# Tuning a nanobody against Clathrin heavy chain 1-like

The target was Clathrin heavy chain 1-like, from Mesangiospermae.

Target sequence: MEAKLPDARPLINVCDRFGFVPDLTHYLYTNNMLRYIEGYVQKVNPGNAPLVVGQLLDDECPEDFIKGLILSVRSLLPVEPLVDECEKRNRLRLLTQFLEHLVSEGSQDVYVHNALGKIIIDSNNNPEHFLTTNPYYDSRVVGKYCEKRDPTLAVVAYRRGQCDDELINVTNKNSLFKLQARLQEWFQ

Starting nanobody, numbered sequentially rather than by an antibody scheme: QVQLVESGGGLVQAGGSLRLSCGASGTGGIISEMGWYRQASGKQRELVASILSGGSTDYADSVKGRFTISRDNAKNTVYLQMNSLKPEDTAVYYCKAIVFDPDDDISYWGQGTQVTVSS

Here is the predicted structure of the unmutated complex.
Amino acid sequence: MEAKLPDARPLINVCDRFGFVPDLTHYLYTNNMLRYIEGYVQKVNPGNAPLVVGQLLDDECPEDFIKGLILSVRSLLPVEPLVDECEKRNRLRLLTQFLEHLVSEGSQDVYVHNALGKIIIDSNNNPEHFLTTNPYYDSRVVGKYCEKRDPTLAVVAYRRGQCDDELINVTNKNSLFKLQARLQEWFQ
Amino acid sequence: QVQLVESGGGLVQAGGSLRLSCGASGTGGIISEMGWYRQASGKQRELVASILSGGSTDYADSVKGRFTISRDNAKNTVYLQMNSLKPEDTAVYYCKAIVFDPDDDISYWGQGTQVTVSS
Repeated sequence: MEAKLPDARPLINVCDRFGFVPDLTHYLYTNNMLRYIEGYVQKVNPGNAPLVVGQLLDDECPEDFIKGLILSVRSLLPVEPLVDECEKRNRLRLLTQFLEHLVSEGSQDVYVHNALGKIIIDSNNNPEHFLTTNPYYDSRVVGKYCEKRDPTLAVVAYRRGQCDDELINVTNKNSLFKLQARLQEWFQ
Repeated sequence: QVQLVESGGGLVQAGGSLRLSCGASGTGGIISEMGWYRQASGKQRELVASILSGGSTDYADSVKGRFTISRDNAKNTVYLQMNSLKPEDTAVYYCKAIVFDPDDDISYWGQGTQVTVSS
């Protein structure tokens, strides 16, 4: 895959058929064939967009290109694999605009809301408001994410989701009984 | 140059089934999308179903649940399984193939095959 080809279309055909999507992406990117990457994702196989994004992140591709690519595919793009590829590389923040767009269109997908929650917690952008008002995130997933970052946010998430065992554990571990009592009074 | 050969049209009773095939031949490129369009007498040609090389599909609302598009990339052949046929499905069905180009795609059309559904 390291040899440069005069026409990448036969290579795209073979790599798509056999699932060599990261290798294909790396070849196209390192040979400055960005329009082939765009065309592949938009016109040939939008379902492989997460693998393309993952490899572009590994190749340190500028975020603006990746964001444009994601937005161009939009409704055909598999959200859960995309979130996974970005999160495992600590690049979830890249997806902010895309996830906010999905929410604005009415998405109730737990993967969308969990990812957006994690972004809000990491940026400290009014995370308590999100945790108390958003009904679609998984309280165990987001609460666990909070535990290593801010245990008081974990208490808020676990209380809201009625995750009693997790709530007891985090309050005992961090001496947060007074906050938990206030939240019980608040949500009665 | 890509040439498209349709087959499988004909006359069928309402409630029946037909399977259309369209084989693409020619040199060298990726056929990124294949699909079926239909044109009833006096009407505009409309999308019935399309399928990308990666398997993503699109269907007209009027055929969802009754028609299934599939594709054999090794043979560059697209199929349309038409079940629960209705008289309003009567039309000339055209195969379309789009050859990928990073700048400007090239579309090819078949000559069409008649499907007639009697009531």

All structures and binding effects described here were computed, not measured.

## Round 1: G54→F

The change G54→F, in the binder's CDR2 loop, was predicted to be neutral. Glycine had formed a backbone-to-backbone hydrogen bond with target V44, whereas phenylalanine rested against target P46 and L76. Nearby, binder S53 gained a hydrogen bond to the target's V44 backbone, and binder L52 lost contact with target P46. Gains and losses may have cancelled out. The starting design remained the template, the best design so far and the basis for the next change.

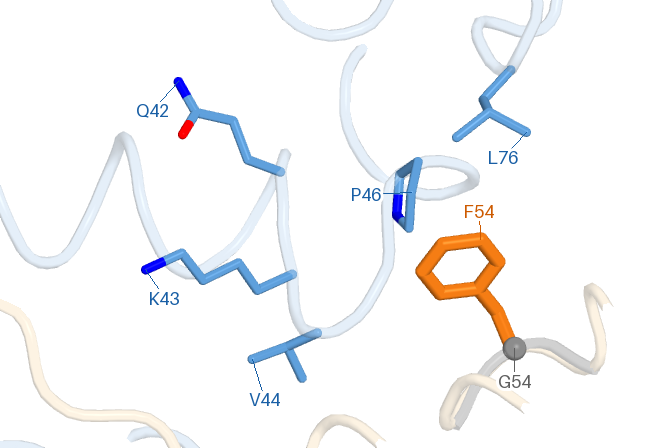
G54→F near target V44, P46 and L76, with the old binder laid onto the new pose (old side chain gray, new one orange, target residues blue). These views use one predicted model apiece and draw its polar contacts as dashes; the text counts only contacts that most of the models share.

## Round 2: F100→L

With F100→L in CDR3, predicted affinity was far lower, and the change was dropped. Phenylalanine had nestled among target R9, Y36, G39, K43 and V44. The variant could not be placed reliably, but leucine, though also hydrophobic, probably filled that space less well than a broad, flat ring.

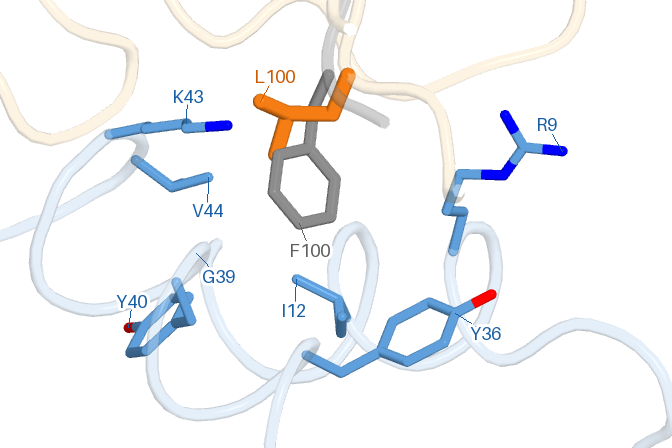
F100→L among target R9, Y36, G39, K43 and V44, with the variant laid onto the template's pose.

## Round 3: D103→S

Predicted binding was weaker after D103→S in CDR3, so aspartate stayed. Its carboxylate had formed a salt bridge with target R35. No dependable model of the new complex emerged; serine may simply have been too short to engage the arginine well.

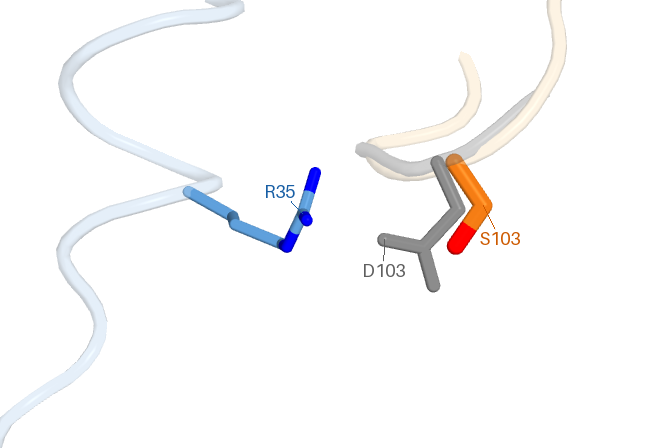
D103→S beside target R35.

## Round 4: G54→N

G54→N in CDR2 was predicted to be deleterious and was discarded. The variant's position was uncertain, leaving the fate of the backbone hydrogen bond to target V44 unknown. Since phenylalanine had been tolerated, size alone was an unlikely cause. Asparagine perhaps disturbed the bond without offering compensating packing.

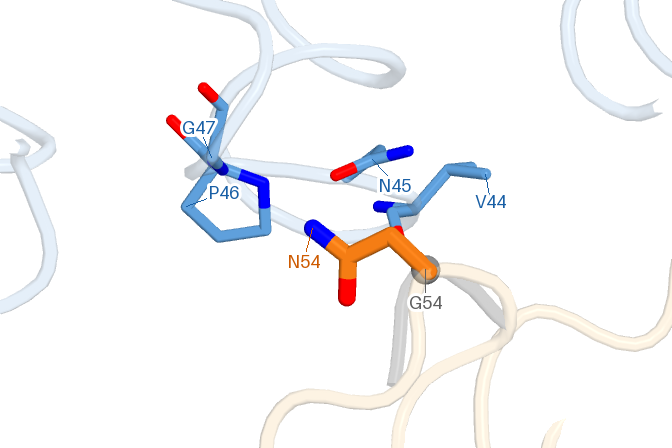
G54→N near target V44, N45 and P46, with the variant laid onto the template's pose.

## Round 5: P102→W

The CDR3 change P102→W lowered predicted affinity, and the template stood. Proline had lain against R35 and Y36 on a target helix, while tryptophan's contacts could not be assigned with confidence. Proline is compact and restricts the backbone, so either added bulk or a looser loop could have been responsible.

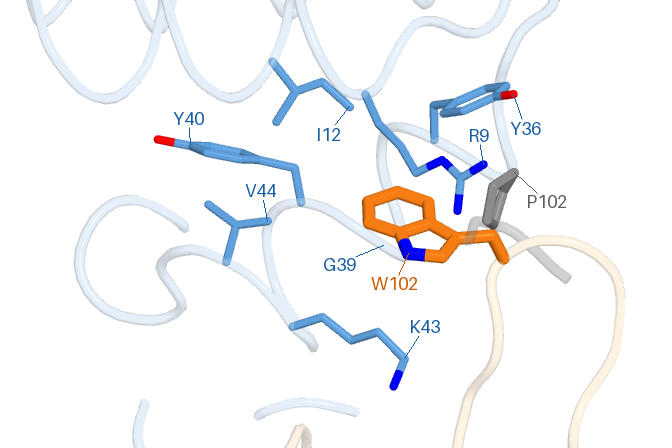
P102→W with target residues including R9, Y36, Y40 and K43.

## Round 6: S56→G

S56→G in CDR2 gave weaker predicted binding and was set aside. Serine had made no consistent contact with the target, and the variant had no trustworthy pose, so contacts did not explain the result. Glycine may have made the loop too flexible.

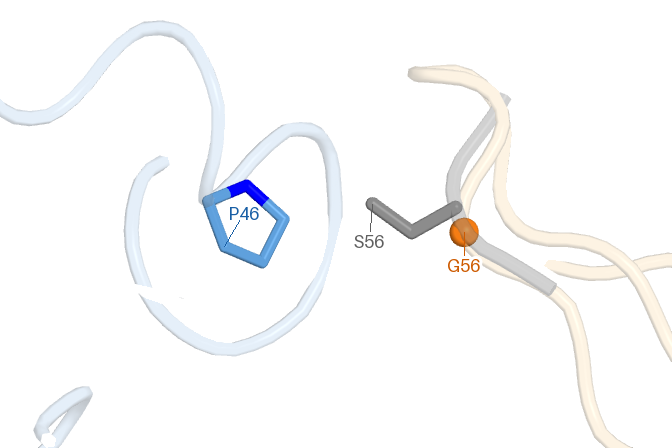
S56→G near target P46.

## Round 7: S32→K

In CDR1, S32→K was predicted to be strongly deleterious and was rejected. Serine had only grazed target K43 and V44. Although the new arrangement was unresolved, a long, positive side chain could plausibly have crowded this spot and repelled target K43.

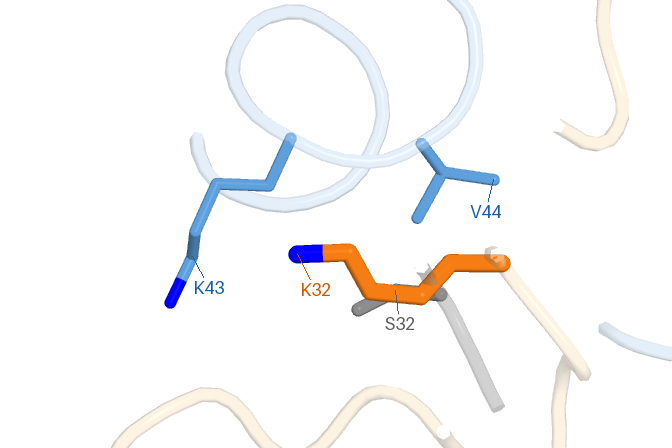
S32→K beside target K43 and V44.

## Round 8: D101→L

Predicted affinity was lower with D101→L in CDR3, leaving the template unchanged. Aspartate had made a salt bridge with target R9, and its backbone had hydrogen-bonded to target K43. The variant's contacts were uncertain, but leucine cannot pair with a charge, which likely contributed.

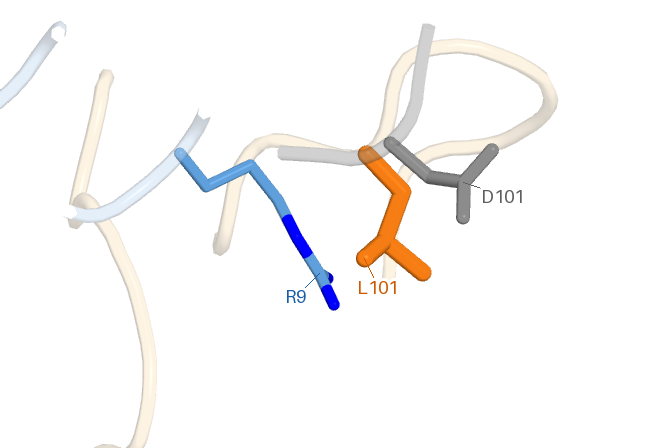
D101→L beside target R9.

## Round 9: F100→Y

F100→Y in CDR3 weakened predicted binding, so phenylalanine was retained. The change added only a hydroxyl to the ring that had sat among target R9, Y36, G39, K43 and V44. Without a reliable structure, one possible reading was that the site lacked room or a hydrogen-bond partner for that polar group.

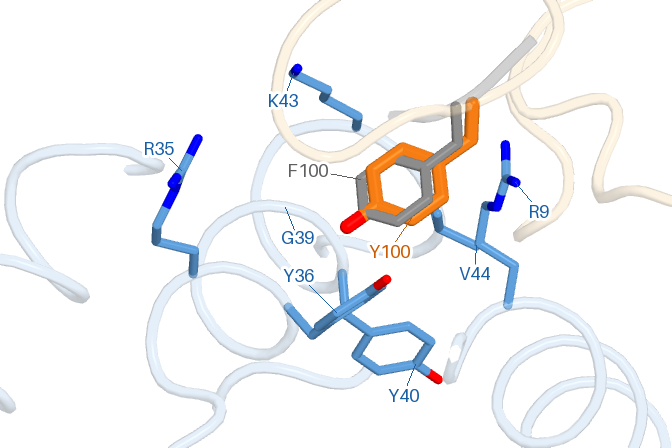
F100→Y among target R9, Y36, G39, K43 and V44.

## Round 10: S56→N

With S56→N in CDR2, predicted affinity was higher, and this variant became the template. Where serine had lacked a steady partner, asparagine packed against P46 in a target loop. Together with the glycine result, this suggested that the position benefited from a side chain long enough to reach the proline.

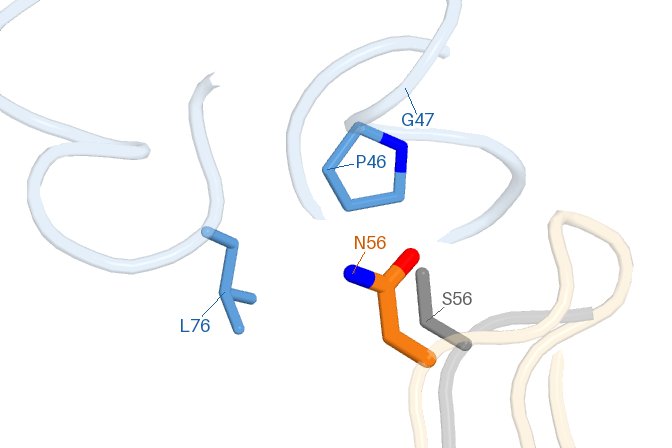
S56→N near target P46, G47 and L76.

## Round 11: V99→L

V99→L in CDR3 was predicted to be beneficial and joined N56 in the template. Neither valine nor leucine touched the target consistently, and binder I30 lost a contact with target V44, so the contacts did not account for the gain. Leucine might have acted indirectly, by supporting the loop that carried binder F100.

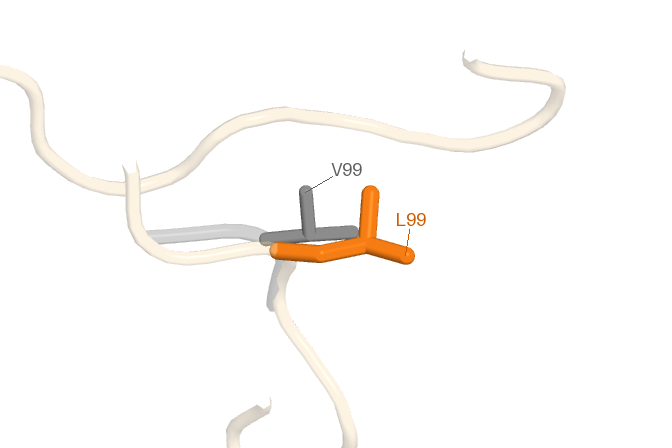
V99→L, with no target residue close enough to be drawn.

## Round 12: D101→P

Predicted binding was much weaker after D101→P in CDR3, and the change was not kept. Like leucine, proline removed the charge that had paired with target R9. The complex could not be modelled with confidence, but proline's constrained backbone and missing amide hydrogen may also have distorted the loop.

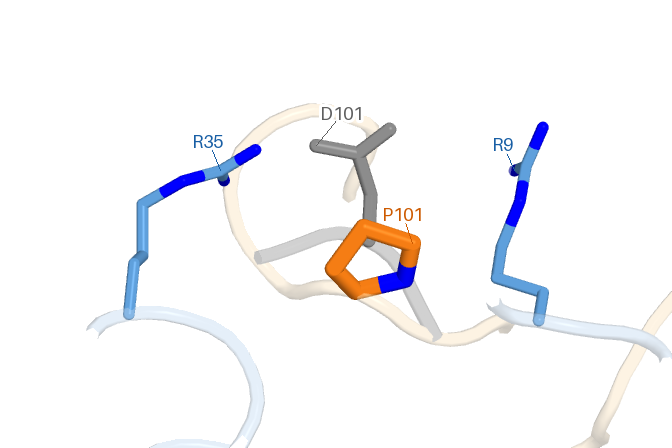
D101→P near target R9 and R35.

## Round 13: G28→D

The CDR1 change G28→D raised predicted affinity and was carried into the template. Glycine had merely brushed target P10; aspartate packed against it and made a backbone hydrogen bond to target N13. Binder G29 also gained a backbone hydrogen bond to target N13, while binder I30 picked up contacts with target D16 and V44. No new salt bridge appeared, so the benefit probably came from the loop settling more closely onto the target.

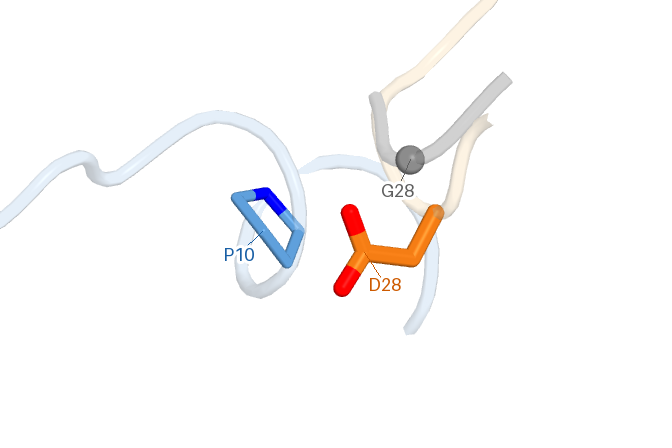
G28→D beside target P10.

## Round 14: G54→L

G54→L in CDR2 gave far lower predicted affinity, and glycine stayed. Its backbone had still been hydrogen-bonded to target V44, whereas the leucine variant found no convincing placement. Branched leucine may have obstructed this close approach without packing as phenylalanine's flat ring had, although the two were tried on different templates.

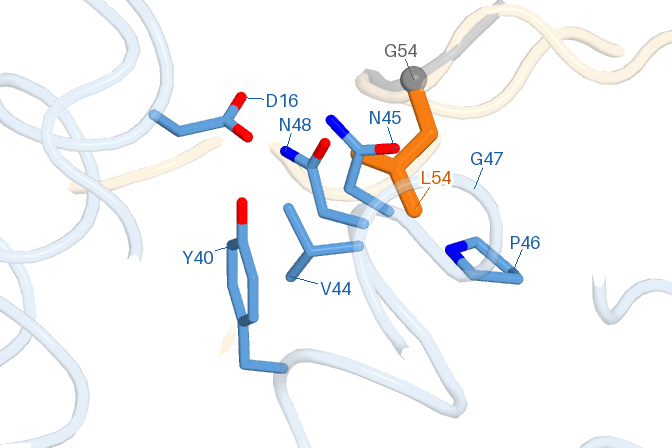
G54→L near target V44, N45 and P46, with the variant laid onto the template's pose.

## Round 15: D103→N

D103→N in CDR3 left predicted binding about the same, and the template kept aspartate. The salt bridge with target R35 gave way to a hydrogen bond with the same residue. Asparagine is close to aspartate in size, whereas serine is shorter, so reach and hydrogen bonding seemed to matter more here than charge.

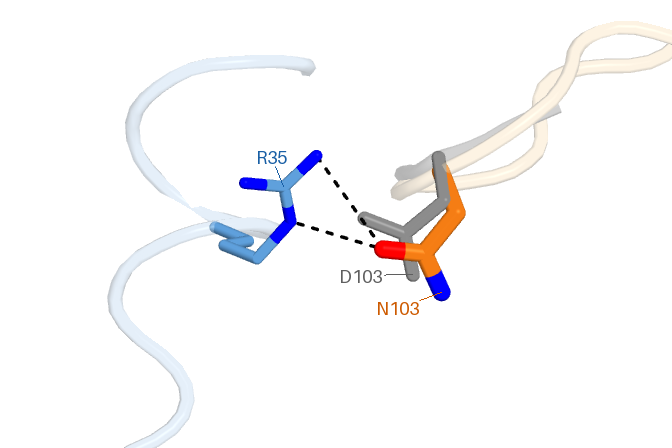
D103→N beside target R35.

## The final design

The best design emerged from round 13 and combined G28→D, S56→N and V99→L. Its predicted binding was far stronger than that of the starting nanobody, and its interface was modelled with confidence.

Final sequence: QVQLVESGGGLVQAGGSLRLSCGASGTDGIISEMGWYRQASGKQRELVASILSGGNTDYADSVKGRFTISRDNAKNTVYLQMNSLKPEDTAVYYCKAILFDPDDDISYWGQGTQVTVSS

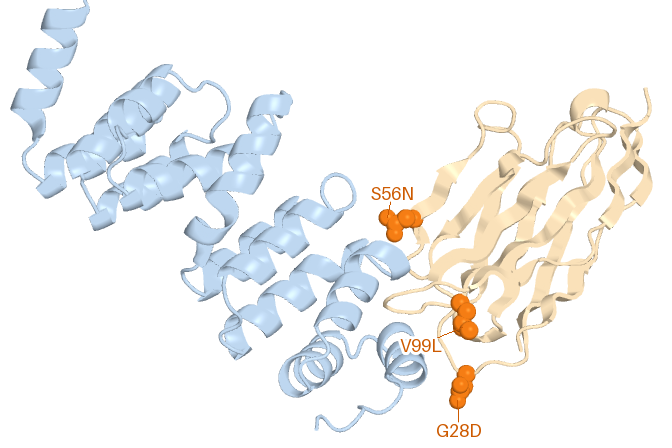
The final complex, with the target pale blue, the binder pale orange and the changed side chains D28, N56 and L99 as orange spheres.

## What the predictions favored

In CDR3, the predictions favored phenylalanine at 100, which in the final model lay among target R9, I12, G39, K43 and V44. Beside it they favored an acidic D101 facing target R9, a compact P102 against target R35 and Y36, and aspartate or asparagine at 103 to reach target R35. Binder D105 paired with target K43 but was never varied. Leucine was preferred to valine at binder position 99, despite making no steady contact.

In CDR1 and CDR2, they favored close backbone approaches supported by packing: binder D28 and G29 at target N13, with the aspartate also on target P10; binder G54 at target V44; and binder N56 on target P46. Binder I30, L52 and S53 added contacts, though alternatives went untested.

The binder changes to avoid, on these predictions, were leucine or tyrosine at 100, leucine or proline at 101, tryptophan at 102, serine at 103, lysine at 32 and glycine at 56. At 54, asparagine and leucine were disfavored, and only phenylalanine, with packing of its own, matched glycine.